# Fitting a minibinder to an AsnC family regulator

The surface covered here, on an AsnC family transcriptional regulator from Pedobacter, consists of an exposed strand, a neighbouring helix and the loop between them. An 89-residue minibinder lays its second strand alongside the target's strand and rests its first helix nearby. All structures and binding changes below are computed, and none has been measured.

Target sequence: MEPFKPDQTDIGILRLLQEDGKMPYKELAEKLGKSINPINERIKRLKAEGYISATVALLDLQKLGGTFIAFPHINLTNHLESTMSLFMAKMVEYPEVMECYHLTGHYDFMLKVVMPSMAHYNTFLKEKITILPYVGNVQSFLALSEVKRKMTYPYL

Starting binder sequence: GEAIVTVRFNVGRNEFVLIFTVPSDEDDFEEQIEDRLDDQLDNFIELMDVPDLSPEDLPIIAELRDGGETINYDVVIDPDERTIRVIRQ

Modelled complex:
Amino acid sequence: MEPFKPDQTDIGILRLLQEDGKMPYKELAEKLGKSINPINERIKRLKAEGYISATVALLDLQKLGGTFIAFPHINLTNHLESTMSLFMAKMVEYPEVMECYHLTGHYDFMLKVVMPSMAHYNTFLKEKITILPYVGNVQSFLALSEVKRKMTYPYL
Amino acid sequence: GEAIVTVRFNVGRNEFVLIFTVPSDEDDFEEQIEDRLDDQLDNFIELMDVPDLSPEDLPIIAELRDGGETINYDVVIDPDERTIRVIRQ
């Protein structure tokens, strides 16, 4: 069996749905020059193959009372693969960690952490990050505002 | 033009950093920095109430860079009066 590969119509579906996940299938079909039945079958397959991994509501946290957003930059005490793997496993485990990136440059990792307050963030760092024996210095960049948060990919 | 302001302080091994800009064409940098930090006043006051802060925590420094010039300010927070004062070093 050949591996599934999205074609130009599939890419068109992905492009449109990432901007408006509730777009009616009739509108998708019209924009792509296709009938409704092929569009429905293509969407089913894109979901089954994991190209559409989830559909979620995006919340306006400012209207919900705002949030504290921080980007901790973390150095480890050593760069052994075992140490790196232990740290990464913890970052995957922690629900407070929204994003974790292994970086080039002066710091080993950058996280995105979202908290109710600066005090909650400080407690998270103390109890779950700096308590780890392989964590060295942490520099936390604090977001003053969220100017843009885009969930779409422009290169489809 | 705009000047870049970097505000730093430490809690243990963690350095907190805020970065923003203020207009550089008016000579009221202290007030502009105070106004920008006022949105964070509740966060600062709540953090200052954390019971295991060390004496080396809490000195808050704002560094303003305008082109090639640098100006340093102390940021003084009074949790009782709920005020922020920005004072040129």

Each trial swaps binder residues in the working design, the best so far, and is compared with it.

## Trial 1: R to T at position 13, N to V at 43, D to E at 52

How would you describe the impact of these swaps on binding?

Prediction: Strongly negative, most likely, with no reliable complex emerging. Binder R13 hydrogen-bonds to the backbone of target T130, V135 and G136, and binder N43 to that of target M118. Threonine probably falls short, and valine's side chain cannot hydrogen-bond. Glutamate keeps the charge that pairs binder D52 with target K126.

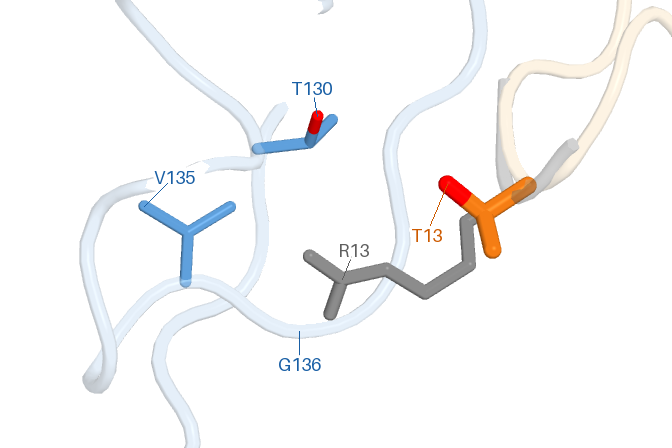
R to T at position 13 near target T130, V135 and G136, with the old side chain gray, the new orange and target residues blue. Here and below, any dashes link polar atoms that lie close in one sampled model; the text goes by what most predictions agree on, which may be fewer bonds.

## Trial 2: V to S at position 50, D to G at 52

True or false: these swaps make the design a weaker binder.

Prediction: False, it becomes stronger, and both swaps are kept. Binder V50 grazes target A119, N122 and K126, while serine grazes only A119. Glycine gives up the salt bridge to target K126, which therefore seems dispensable. The contacts do not explain the gain.

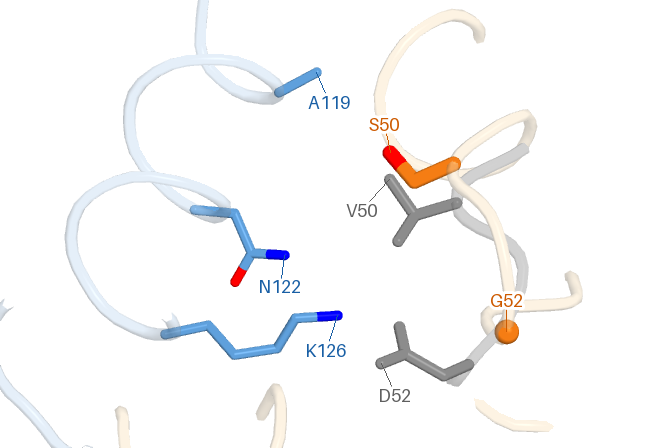
V to S at position 50 and D to G at 52, near target A119, N122 and K126.

## Trial 3: L to K at position 18, I to V at 19, P to D at 51

True or false: these swaps strengthen binding to the target.

Prediction: False; binding gets far weaker, and no dependable arrangement is found. Binder L18 and I19 lie against target L142 and F141 respectively, while binder P51 has no lasting contact. Lysine's charge may suit this hydrophobic patch poorly, and valine offers less surface.

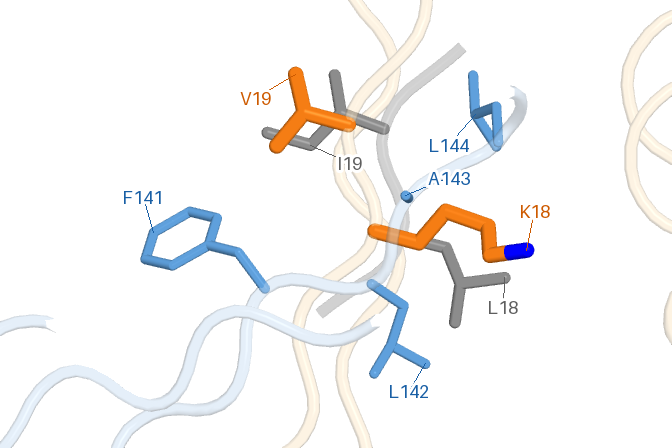
L to K at position 18 and I to V at 19, beside target F141 to L144.

## Trial 4: R to K at position 13, E to M at 15

Would you expect these swaps to destabilise the binder–target complex?

Prediction: Yes, the complex is likely destabilised. Lysine still touches target T130 but keeps only one of arginine's three backbone partners, target V135. Methionine preserves the strand pairing with target V138 and S140 but drops the hydrogen bond to Q139. Either loss could matter.

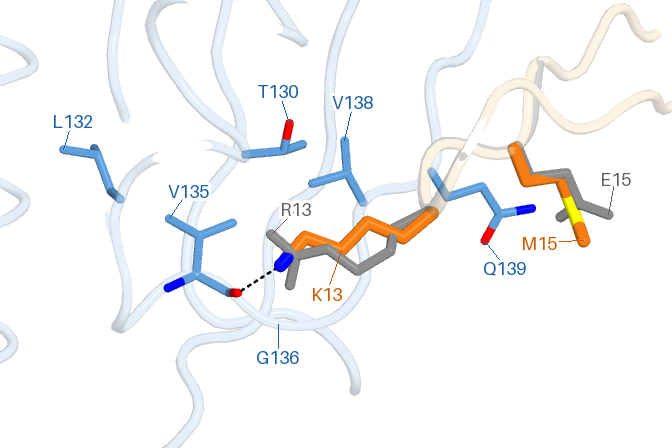
R to K at position 13 and E to M at 15, near target T130, V135, G136 and Q139.

## Trial 5: E to D at position 15, L to Y at 18

What impact would these swaps have on binding?

Prediction: Negligible, most likely, so neither is adopted. Aspartate keeps the strand pairing and the hydrogen bond to target Q139. Tyrosine reaches beyond target L142 to M118 and L144. Lost contacts may offset this: binder N14 leaves target V138 and S140, and binder F16 leaves target M118.

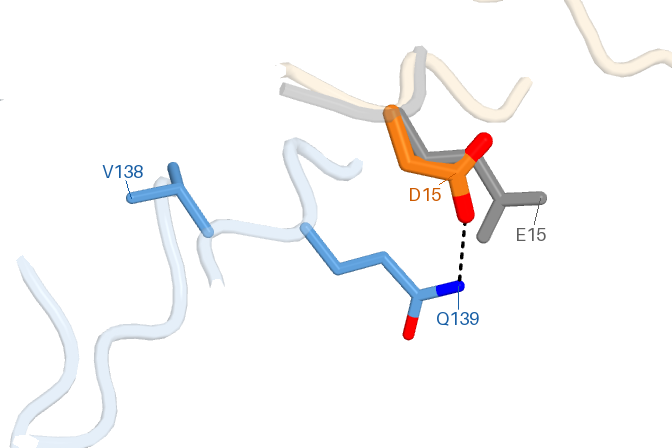
E to D at position 15, beside target V138 and Q139.

## Trial 6: N to Q at position 43, E to L at 46, L to T at 47, S to E at 50

True or false: the design binds more weakly after these swaps.

Prediction: True, far more weakly, with no convincing placement on the target. All four sit on the binder's first helix, where N43 meets target F68 and M118, L47 covers target M118 and N122, and E46 and S50 face target A119. Smaller, polar threonine may leave M118 poorly covered, though any of the swaps could contribute.

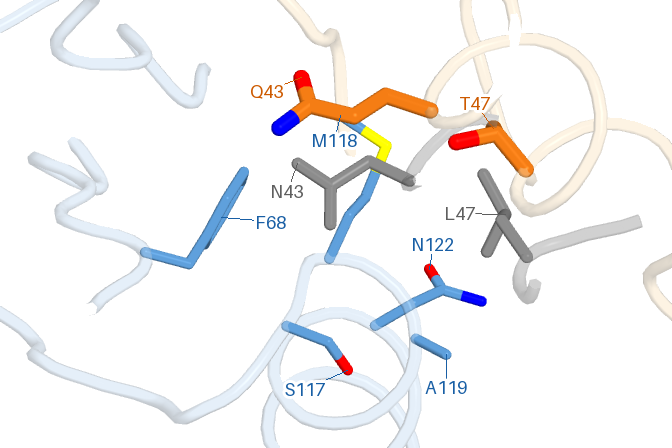
N to Q at position 43 and L to T at 47, near target F68, M118 and N122.

## Trial 7: I to P at position 19, R to T at 36, L to V at 64, E to R at 81

True or false: binding is strengthened by these swaps.

Prediction: True, binding improves, and all four carry forward. Proline keeps isoleucine's contact with target F141. Threonine settles against target L144, which arginine only brushes, and binder L18 now reaches it too. Binder positions 64 and 81 make no lasting target contact. Closer packing around L144 may explain the gain.

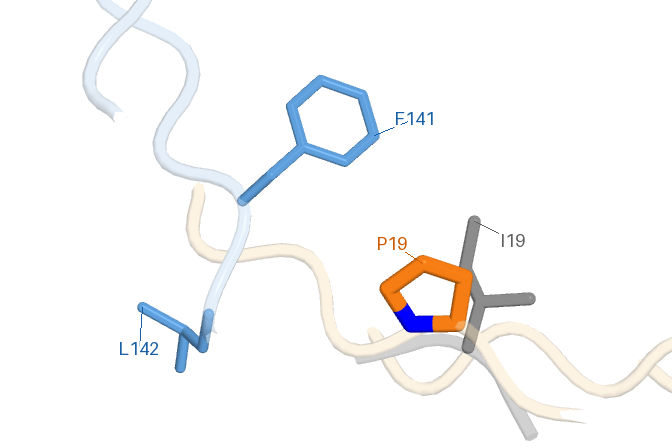
I to P at position 19, beside target F141 and L142.

## Trial 8: R to F at position 13, L to W at 47

Would you expect this pair to destabilise the complex?

Prediction: Yes, severely; no trustworthy complex forms. Phenylalanine cannot replace arginine's hydrogen bonds to the backbone of target T130, V135 and G136. Tryptophan may also be too bulky for leucine's place against target M118 and N122.

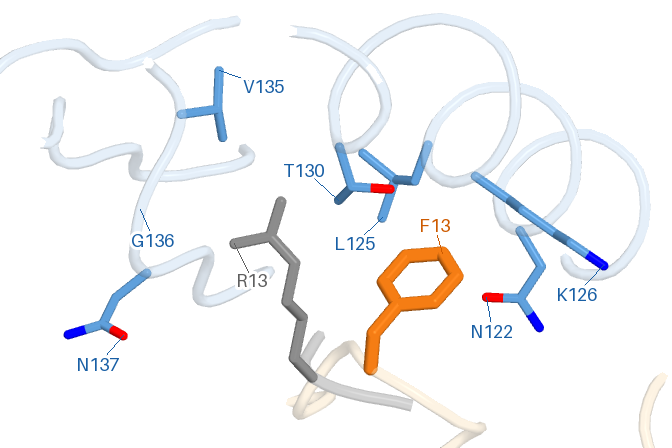
R to F at position 13, near target T130, V135 and G136.

## Trial 9: R to I at position 8, E to R at 15, F to R at 20

How would you describe the effect of these swaps on binding?

Prediction: Very negative, most likely, leaving the binder's placement uncertain. Binder R8 only skims target Q139, whereas binder E15 hydrogen-bonds to it and F20 rests on target L144. The new arginines reverse one charge and put another beside a hydrophobic residue, and either could be costly.

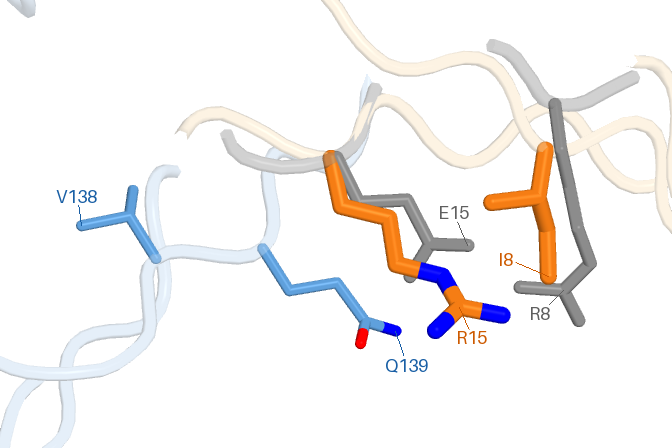
E to R at position 15 and R to I at 8, near target V138 and Q139.

## Trial 10: V to T at position 17, L to K at 47, S to F at 50

True or false: these swaps weaken the binder's hold on the target.

Prediction: True, it becomes much weaker, and no reliable complex emerges. Binder V17 pairs with the backbone of target S140 and L142 and lies against Q139 and F141. Threonine adds polarity there, lysine brings charge beside target M118, and phenylalanine may crowd target A119. Their effects cannot be separated.

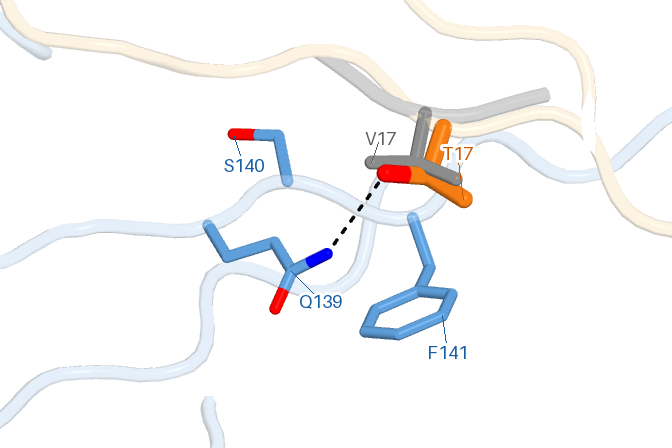
V to T at position 17, beside target Q139, S140 and F141.

## Trial 11: R to D at position 65, E to R at 69, V to L at 76

True or false: these swaps tighten binding.

Prediction: False; binding is essentially unchanged, and the working design stays. These positions, on the binder's third and fourth strands, have no lasting target contact before or after, which probably explains why two charge reversals matter so little.

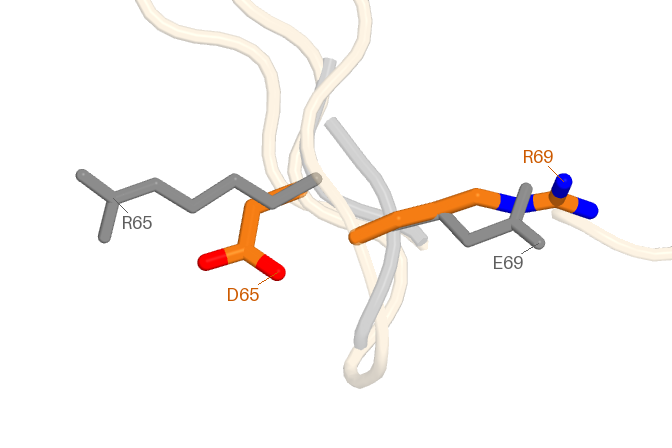
R to D at position 65 and E to R at 69, with no target residue close enough to show.

## Trial 12: E to L at position 15, V to A at 17, N to D at 43

Would you expect these swaps to make the complex less stable?

Prediction: Yes, stability likely falls. The backbone pairing survives, but leucine cannot hydrogen-bond to target Q139, and alanine stops touching that residue. Aspartate keeps the bond to target M118 but loses target F68. These small losses may add up.

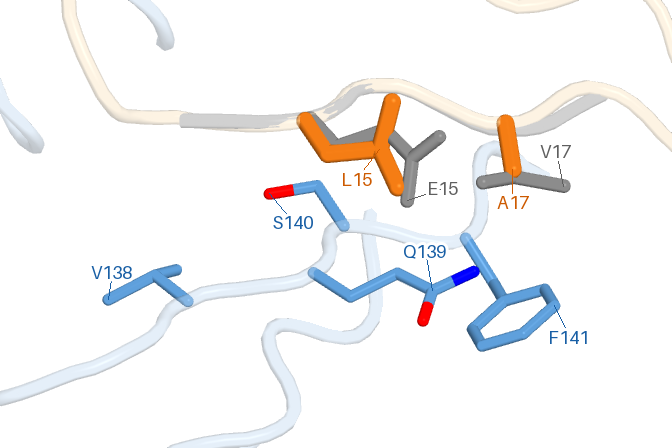
V to A at position 17 and E to L at 15, along target V138 to F141.

## Trial 13: F to V at position 16, E to W at 46, P to Q at 51

What impact would this set have on binding?

Prediction: Strongly negative, most likely, with no dependable fit. Binder F16 spans target Y121, N122, L125 and L142, bridging helix and strand, and valine is probably too small for that. Tryptophan also adds bulk where binder E46 meets target A119. Binder P51 has no lasting contact to lose.

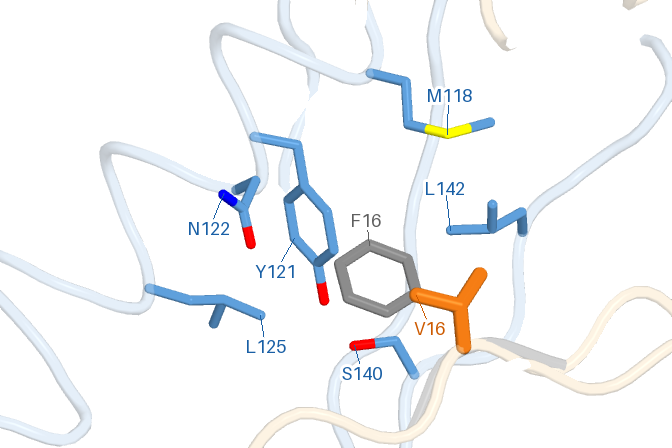
F to V at position 16, among target Y121, N122, L125 and L142.

## Trial 14: T to L at position 36, Q to E at 40, E to A at 46

True or false: these swaps make the design a weaker binder.

Prediction: True, it becomes weaker. Binder position 36 loses target L144, position 40 loses its light touch on target F68 and L144, and alanine only grazes target A119. Binder F16, L18 and P19 also lose target N122, L144 and F141 respectively, suggesting a general loosening.

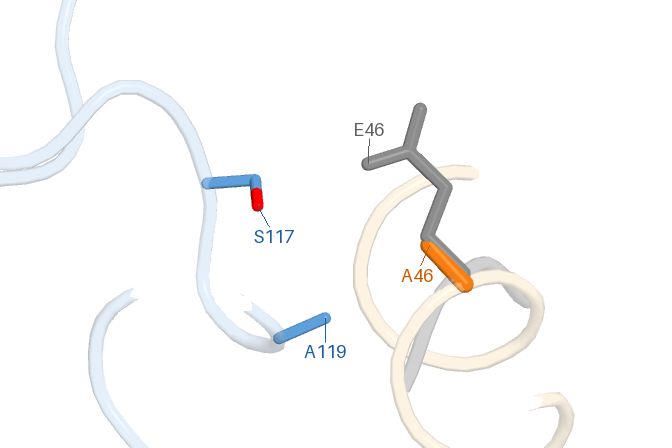
E to A at position 46, near target S117 and A119.

## Trial 15: N to F at position 14, V to A at 17, E to Q at 46

True or false: these swaps strengthen binding.

Prediction: False; binding gets far weaker. Phenylalanine adds target V138 to asparagine's contact with L125, and glutamine stays on target A119, but alanine again loses target Q139. Binder E15 loses its hydrogen bond to that residue, while binder R13 and F16 stop packing against target T130 and N122 respectively. The larger ring may displace its neighbours.

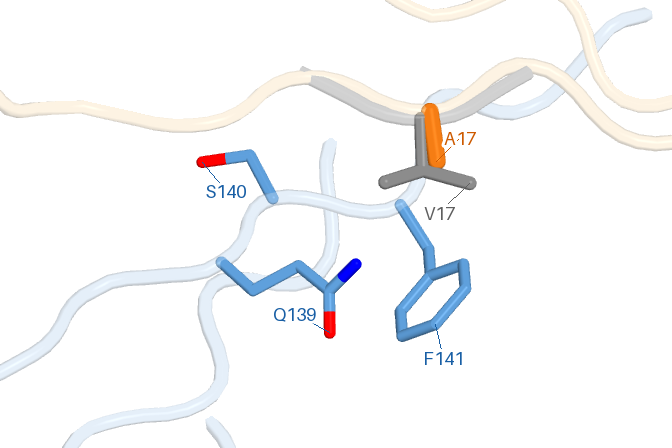
V to A at position 17, beside target Q139, S140 and F141.

## Trial 16: L to I at position 18, F to Y at 29, P to L at 51

Would you expect these swaps to destabilise the complex?

Prediction: No, the complex is likely stabilised, and all three are kept. Isoleucine covers target L142 and L144 as leucine does, binder position 29 stays off the interface, and the new L51 brushes target N122. Binder T36 loses target L144. The contacts hardly explain the gain, though isoleucine's preference for strands may help.

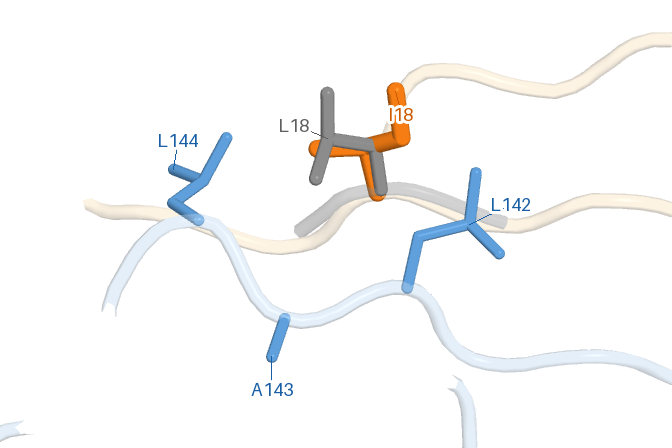
L to I at position 18, beside target L142, A143 and L144.

## Trial 17: I to L at position 18, Q to Y at 40, N to Q at 43

How would you describe the impact of these swaps on binding?

Prediction: Negative, most likely. Each new residue keeps its target partners: L142 and L144 for leucine, L144 for tyrosine, and F68 and M118 for glutamine. Binder F16, however, slips off target L125. The result fits a preference for isoleucine at position 18 without isolating it.

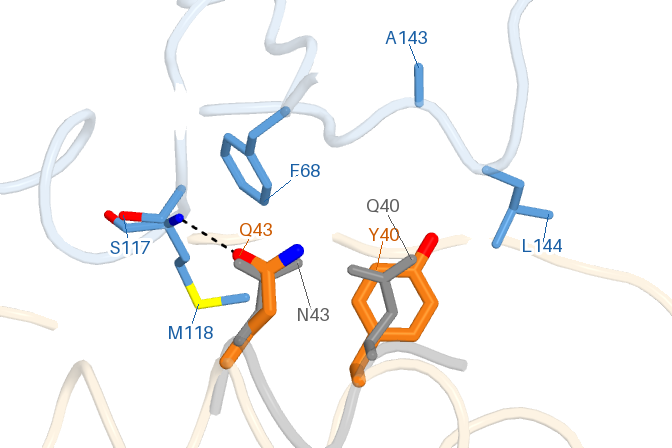
N to Q at position 43 and Q to Y at 40, near target F68, M118 and L144.

## The resulting design

The best design combines the swaps of trials 2, 7 and 16. It has a confidently modelled interface and is predicted to bind far better than the start.

Final binder sequence: GEAIVTVRFNVGRNEFVIPFTVPSDEDDYEEQIEDTLDDQLDNFIELMDSLGLSPEDLPIIAEVRDGGETINYDVVIDPDRRTIRVIRQ

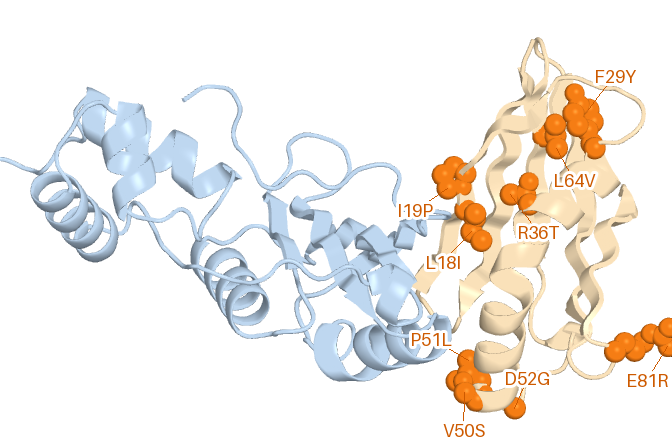
The whole final complex, with the target pale blue, the binder pale orange and side chains that differ from the start as orange spheres.

## What this target wants

Because the swaps come in groups, preferences at single positions are inferences. The predictions favor a binder strand whose positions 15 and 17 pair with the backbone of target V138, S140 and L142. Position 15 suits an acidic side chain that hydrogen-bonds to target Q139, and position 13 suits arginine reaching the target loop's backbone at T130 and V135.

Hydrophobic packing accompanies these bonds: binder F16 bridges target Y121, L125 and L142, while binder V17, I18, P19 and F20 cover target F141, L142 and L144. On the binder's helix, the predictions favor N43 bonding to target M118, F44 and L47 packing against it, and E46 beside target S117 and A119.

They argue against shrinking binder positions 16 and 17, placing positive charge at 15, 18, 20 or 47, and replacing R13 or L47. The salt bridge to target K126 appears unnecessary.